Interviewer: The target is a RusA-like resolvase from Micrococcaceae: MPELFIPQPADWINANQREHWAPRARRTKEWRRTAGLMARTARIGPYQRIHVTAHVHKKTRHAYDAHNLVPTLKAVMDGLVDAQVIPDDTNAHLTGPDPREGDARPHAPGITLTITQEETWTSH

The starting binder is a nanobody: EVQLVESGGGLVQPGRSLTLSCAASGFTVSTALMGWYRQAPGKQRELVAAIYRTVIDYADSVKGRFTISRDNAKNSIYLQMNSLRPEDTALYYCAAEPSGDDREYWGQGTQVTVSS

Backbone model:
């Protein structure tokens, strides 16, 4: 059951954040590209169907950070598809992602993915 | 062509409920990042609720009162708004980032007014 660490390559993507000089699209591309690179480097997949748990490592703990994860998680999943970890992100190939609060990492913020291969059959 | 069409806004009394709908075309909602945002006069646009696959986020101010949901067969999302307060008065927008697409698409908005 591989773990894959995605180091934070850009600010977290906040669905309600105003755009700054680093447009949201640019941050999305950085997270997507980094997730794909880490998956290819670790030779993750190809798999037919996976479940993903995502432990989020912020620099510090913040009780209000949960609602900032959704766009970041989408970008990361798109990156896994780009790297051909799974054929596409439909329900036939992907369950989750399931976000969890991870330990704070002041010097190495990012996301740890736990990737569990699942059966594509309903019976054995 | 991506389109998002909101409906269901209106004038309601405090404590009442309202359901917003957003019908999407040009992409599949089941794998998209979908969200509801609101903007009150003189205020910045803020997240109300977001859904991506199994992951749902809510703004702290609406937790326990509002519920986002998705109907994949109708290619639509909804916002159930219960226990409405005057502070919920705003223009409510549906927003989307389709699968594999980093562009944000927005609807025109539907007005919700909570007043006696």

Where do they meet?

Designer: All structures and binding effects here are predicted, not measured. Numbering is sequential along each chain, with no antibody scheme. The binder's Leu33, Tyr52 and Val55 gather around Val70 on a target helix. Arg53 in CDR2 hydrogen-bonds to a neighbouring target loop, while CDR3 meets the target's charged Arg24, Arg32, Lys74 and Asp78.

Interviewer: What does V55I do in CDR2?

Designer: It is predicted to be beneficial, and becomes the best design so far. Isoleucine keeps valine's contacts with target Val70 and Pro99, trading Leu73 for His67 and Pro97, while binder Asp57 leaves Val70. The extra methyl group probably fills this largely nonpolar patch better.

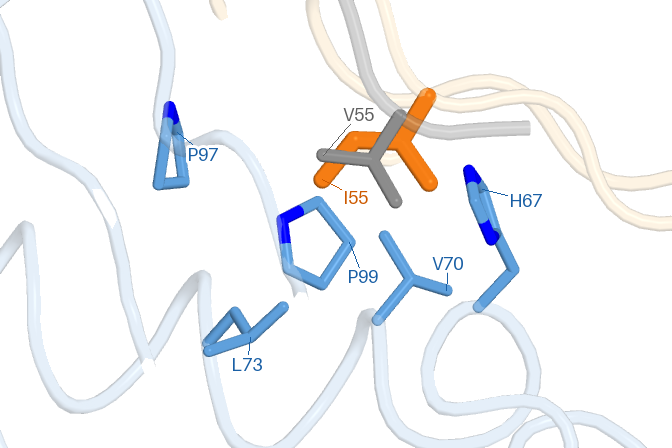
V55I beside target His67, Val70, Pro97 and Pro99, with the old side chain gray, the new one orange and target residues blue. Here and below, any dashes link polar atoms that lie close in one sampled model; the discussion ignores those that don't recur across predictions.

Interviewer: And adding Y52R+D57N+D101S?

Designer: A large predicted loss. The mutant cannot be placed reliably, so its contacts are unknown. Replacing the Tyr52 ring, which lies against target Val70, Lys74, Met77 and Pro97, is a plausible cause, but no mutation is isolated.

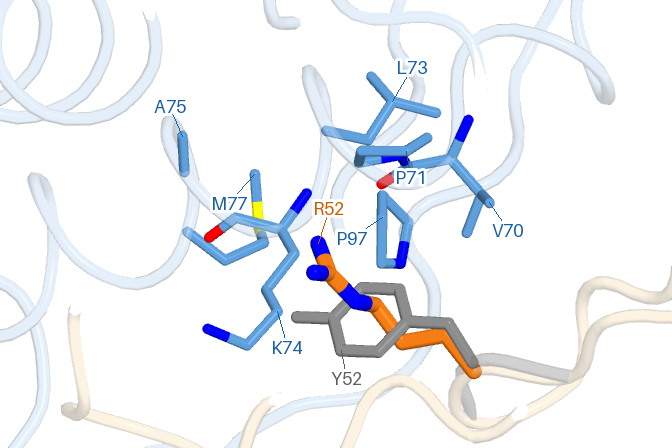
Y52R laid onto the earlier pose, near target Val70, Lys74, Met77 and Pro97.

Interviewer: What about P98L in CDR3?

Designer: It is far inferior by the score. Proline and leucine both hydrogen-bond to target Lys74 through their backbone, so the contacts do not explain the drop.

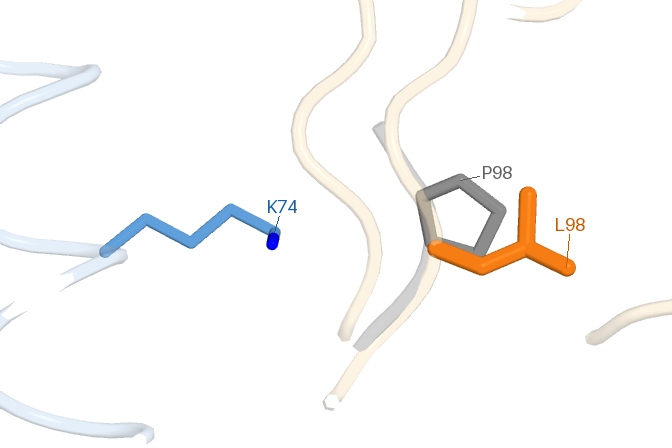
P98L beside target Lys74.

Interviewer: How does L33I fare in CDR1?

Designer: It is predicted to be neutral, so leucine stays. Both isomers touch target Val70, Pro71 and Lys74. The shifted branch seems tolerated, although binder Tyr52 loses contact with target Met77.

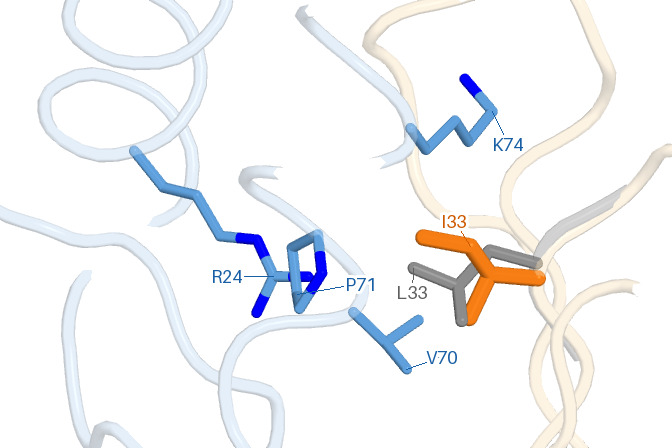
L33I beside target Val70, Pro71 and Lys74.

Interviewer: And E104Y in CDR3?

Designer: The prediction is essentially unchanged, and glutamate stays. Its salt bridge to target Arg24 gives way to a hydrogen bond and packing with the same arginine, apparently an even trade.

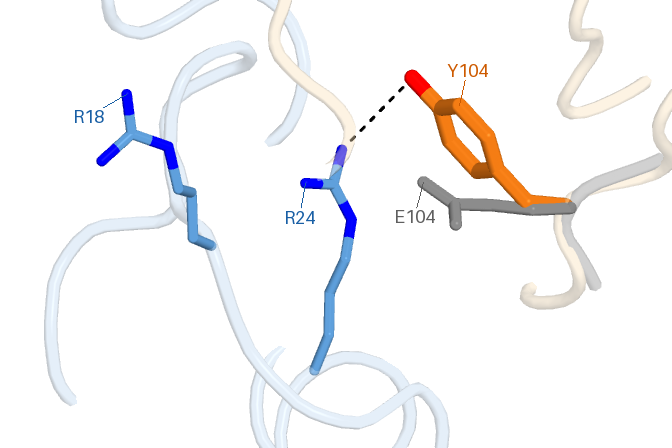
E104Y near target Arg18 and Arg24.

Interviewer: What happens with G100E in that loop?

Designer: It is predicted to be strongly deleterious. Glycine's backbone bonds to target Arg32 and Asp78, whereas glutamate finds no lasting partner. Binder Glu97 and Asp101 also lose their polar links to target Lys74. Repulsion from Asp78 may be displacing the loop.

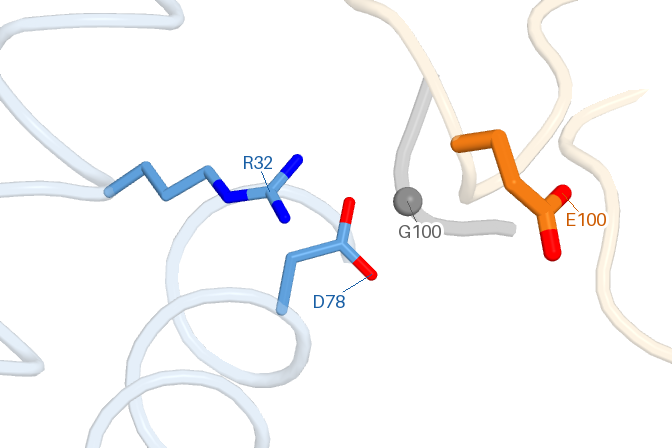
G100E near target Arg32 and Asp78.

Interviewer: What about I55F?

Designer: That brings a large predicted loss. Isoleucine fits among target His67, Val70, Pro97 and Pro99, but with phenylalanine the binder's placement becomes uncertain. The ring is probably too bulky there.

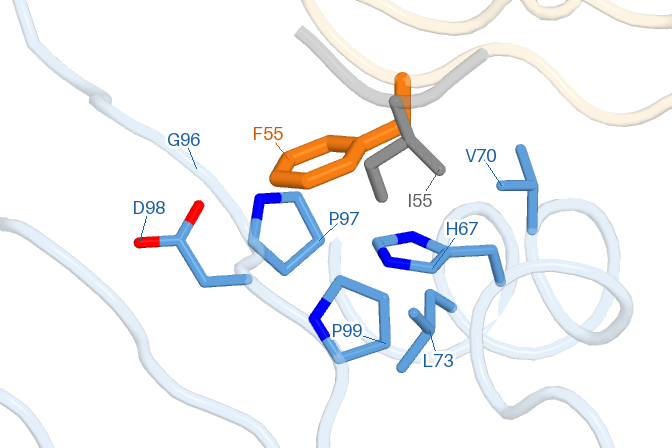
I55F among target His67, Val70, Pro97 and Pro99.

Interviewer: And G100R?

Designer: A predicted gain, so it joins V55I in the best design so far. Arginine keeps the backbone bonds to target Arg32 and Asp78, lies along Asp78 and Val81, and forms a salt bridge with Asp82. These additions seem to outweigh the nearby positive charge of Arg32.

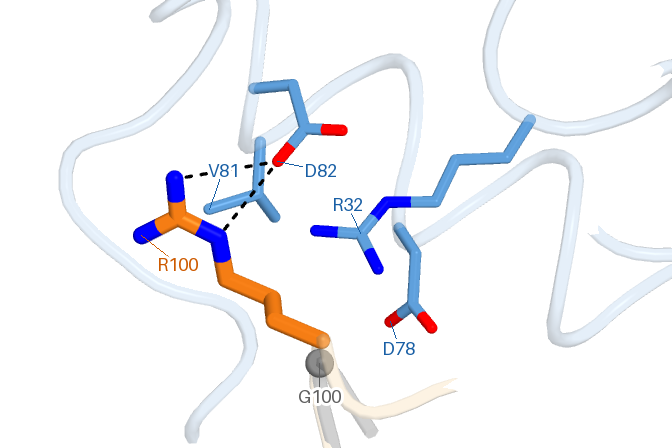
G100R with target Arg32, Asp78, Val81 and Asp82.

Interviewer: What does D101S do alone?

Designer: It is level by the score and is not kept. Either residue bonds to target Lys74 through its backbone, which may be why the side chain matters little. Binder Glu97 also ends up near the like-charged target Asp78.

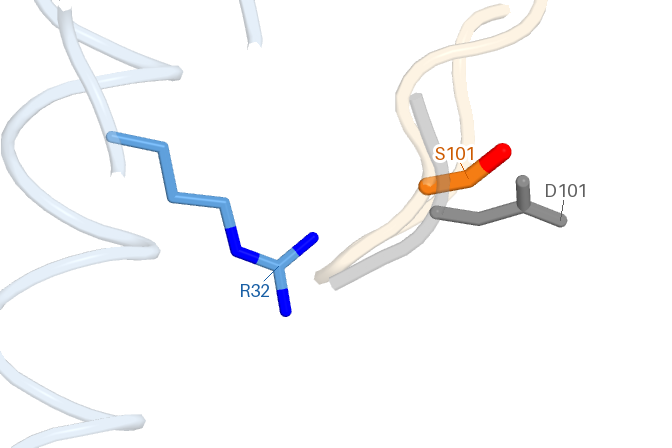
D101S near target Arg32.

Interviewer: How about Y52K?

Designer: The mutation is predicted to be highly deleterious. No dependable pose emerges, just as with the mutant carrying arginine here. A flexible, charged chain is probably a poor substitute for a ring lying against target Val70, Met77, Pro97 and the positive Lys74.

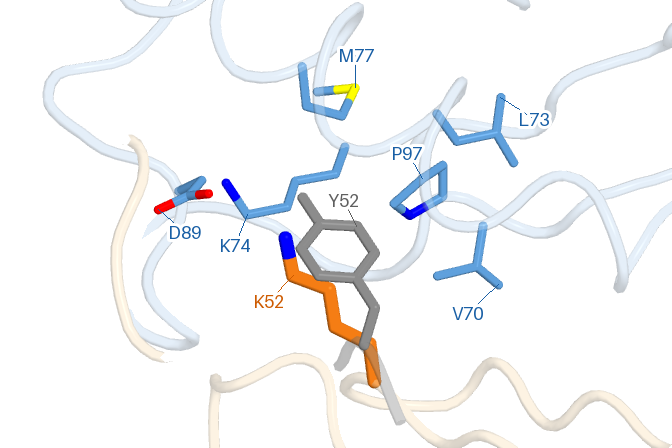
Y52K near target Val70, Lys74, Met77 and Pro97.

Interviewer: And E104W?

Designer: By the score, it is far inferior. Glutamate only grazes target Arg24 in this design, and tryptophan holds no stable contact. Elsewhere, binder Thr31, Leu47 and Tyr52 lose target Asp89, Asn16 and Val70 respectively, while other contacts form. Since tyrosine is tolerated in the earlier design, the larger ring may be shifting the interface.

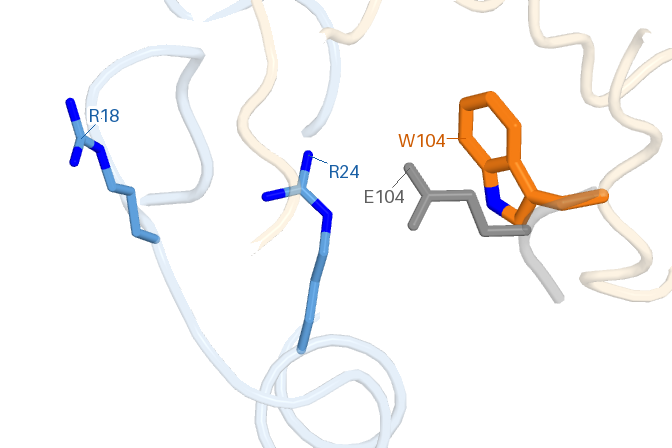
E104W near target Arg18 and Arg24.

Interviewer: What comes of T31S+R53Y+R100G?

Designer: A large predicted loss, with no trustworthy pose. The mutations remove Thr31 beside target Asp89 and Thr90, the Arg100 salt bridge, and Arg53, which bonds to target Asn91 and the backbone of Asp89, Leu94 and Gly96. Tyrosine is unlikely to reproduce that network, but the blame cannot be apportioned.

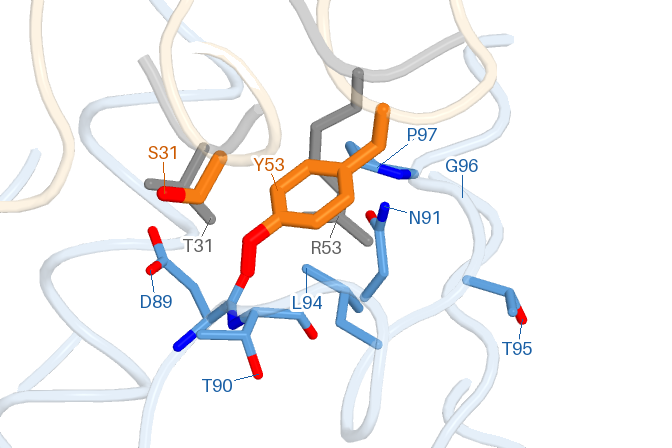
R53Y and T31S near target Asp89, Asn91, Leu94 and Gly96.

Interviewer: And T28S+D57Y+P98L?

Designer: This mutant is superior by the score, and all three mutations enter the best design so far. In CDR2, Asp57 only brushes target Ala15, Asn16, His67 and Asn68; tyrosine settles against them and hydrogen-bonds to Asn16. Binder position 28 has no steady contact either way. Leu98 keeps its backbone bond to target Lys74, though binder Asp101 loses its own and Asp102 leaves target Lys29. Tyrosine is a tempting explanation, given the earlier predicted loss from P98L alone, but nothing isolates it.

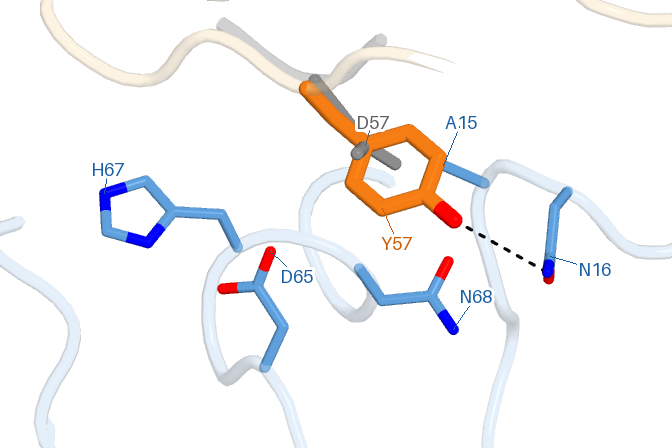
D57Y beside target Ala15, Asn16, His67 and Asn68.

Interviewer: What does L33F do?

Designer: It is predicted to be strongly deleterious. Phenylalanine retains target Val70 and Lys74 but loses Pro71, and binder Tyr57 loses its Asn16 bond and His67 contact. A space that accepts leucine or isoleucine may be too tight for a ring.

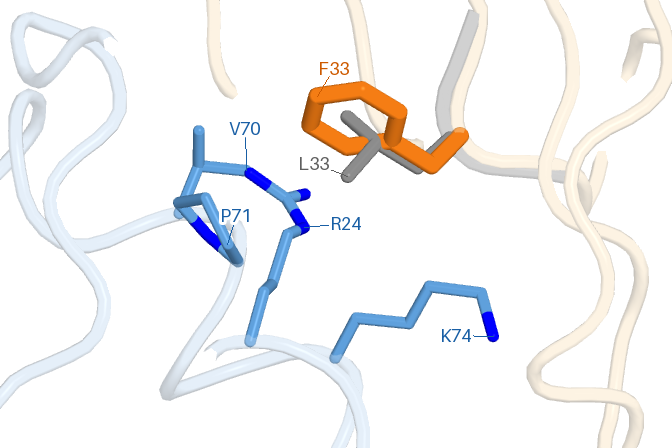
L33F near target Val70, Pro71 and Lys74.

Interviewer: How about T31H+Y57N+E97M?

Designer: The predicted loss is large. His31 adds target Thr90 to its Asp89 contact. Asn57 bonds to target Asn68 but no longer reaches Ala15 or Asn16, and Met97 stays against target Lys74 without glutamate's salt bridge to Arg24. Either sacrifice could matter, as could the histidine.

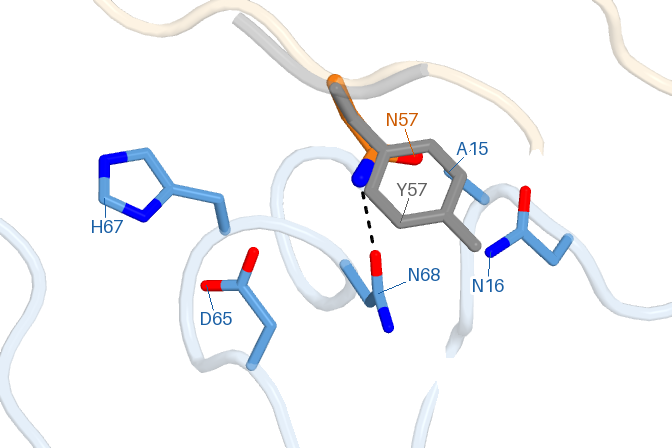
Y57N near target Ala15, Asn16, His67 and Asn68.

Interviewer: And R100N?

Designer: It is far inferior by the score. Asparagine hydrogen-bonds to target Arg32 but gives up Asp78, Val81 and Asp82, presumably because it lacks arginine's reach and charge.

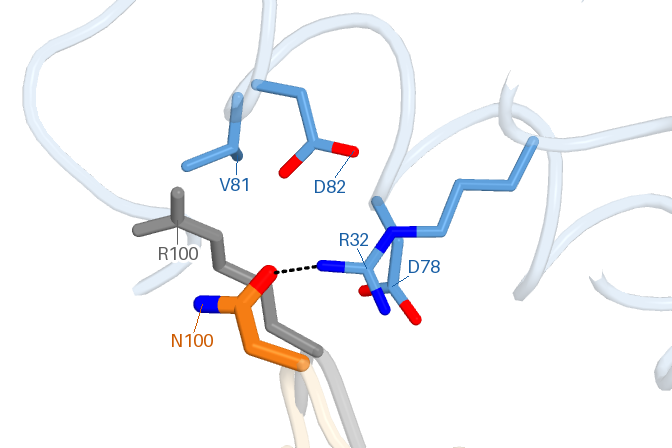
R100N with target Arg32, Asp78, Val81 and Asp82.

Interviewer: What about I56L+L98F+R100K?

Designer: Together they are predicted to be highly deleterious. Position 56 skims target His67 as before, Phe98 loses the backbone bond to target Lys74, and Lys100 has no persistent partner. Binder Ser99 swaps target Asp89 for Arg32, and Tyr57 loses its Asn16 bond and His67 contact. Positive charge at 100 may not suffice, though the other mutations cloud that inference.

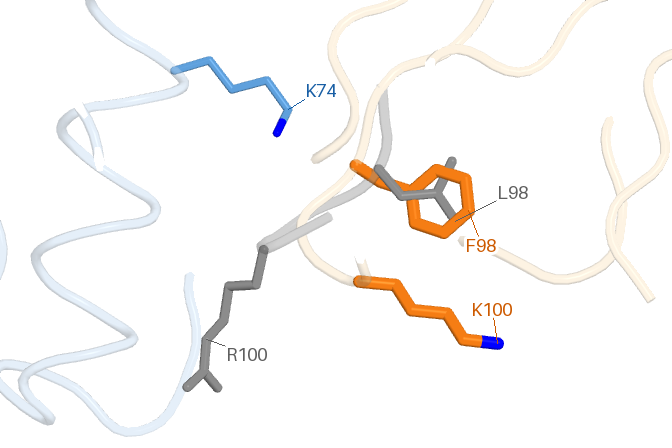
R100K and L98F near target Lys74, with the old binder laid onto the new pose.

Interviewer: Which design is best overall?

Designer: T28S+V55I+D57Y+P98L+G100R, a large predicted gain over the start, with a confidently modelled interface: EVQLVESGGGLVQPGRSLTLSCAASGFSVSTALMGWYRQAPGKQRELVAAIYRTIIYYADSVKGRFTISRDNAKNSIYLQMNSLRPEDTALYYCAAELSRDDREYWGQGTQVTVSS

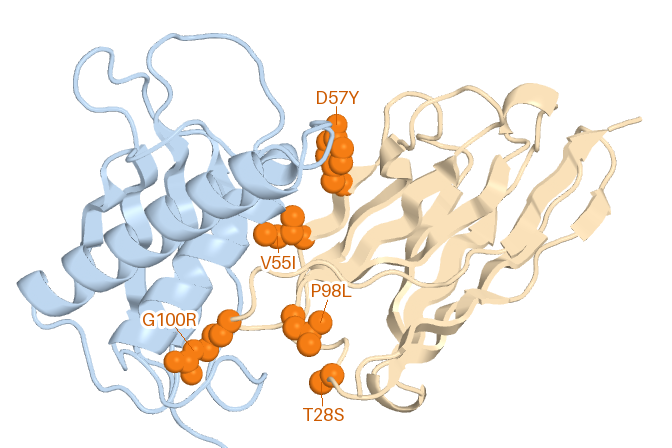
The final complex, with the target pale blue, the binder pale orange and side chains that differ from the start as orange spheres.

Interviewer: What does this target want from a binder?

Designer: The predictions favor a snug nonpolar centre around target Val70, made from binder leucine or isoleucine at 33, tyrosine at 52 and isoleucine at 55. Beside it, they favor arginine at 100, long enough to lie along target Val81 and pair with Asp82. The best design also has Arg53 bonding to the target's loop backbone, Tyr57 covering target Asn16 and His67, and Glu97 pairing with target Arg24, although these positions are only ever changed in combinations.

Serine at 101 and tyrosine at 104 appear tolerated. The predictions disfavor phenylalanine at 33 or 55, a positive chain at 52, glutamate or asparagine at 100, and tryptophan at 104. Leucine at 98 calls for caution, since it is a predicted loss alone despite its place in the best combination.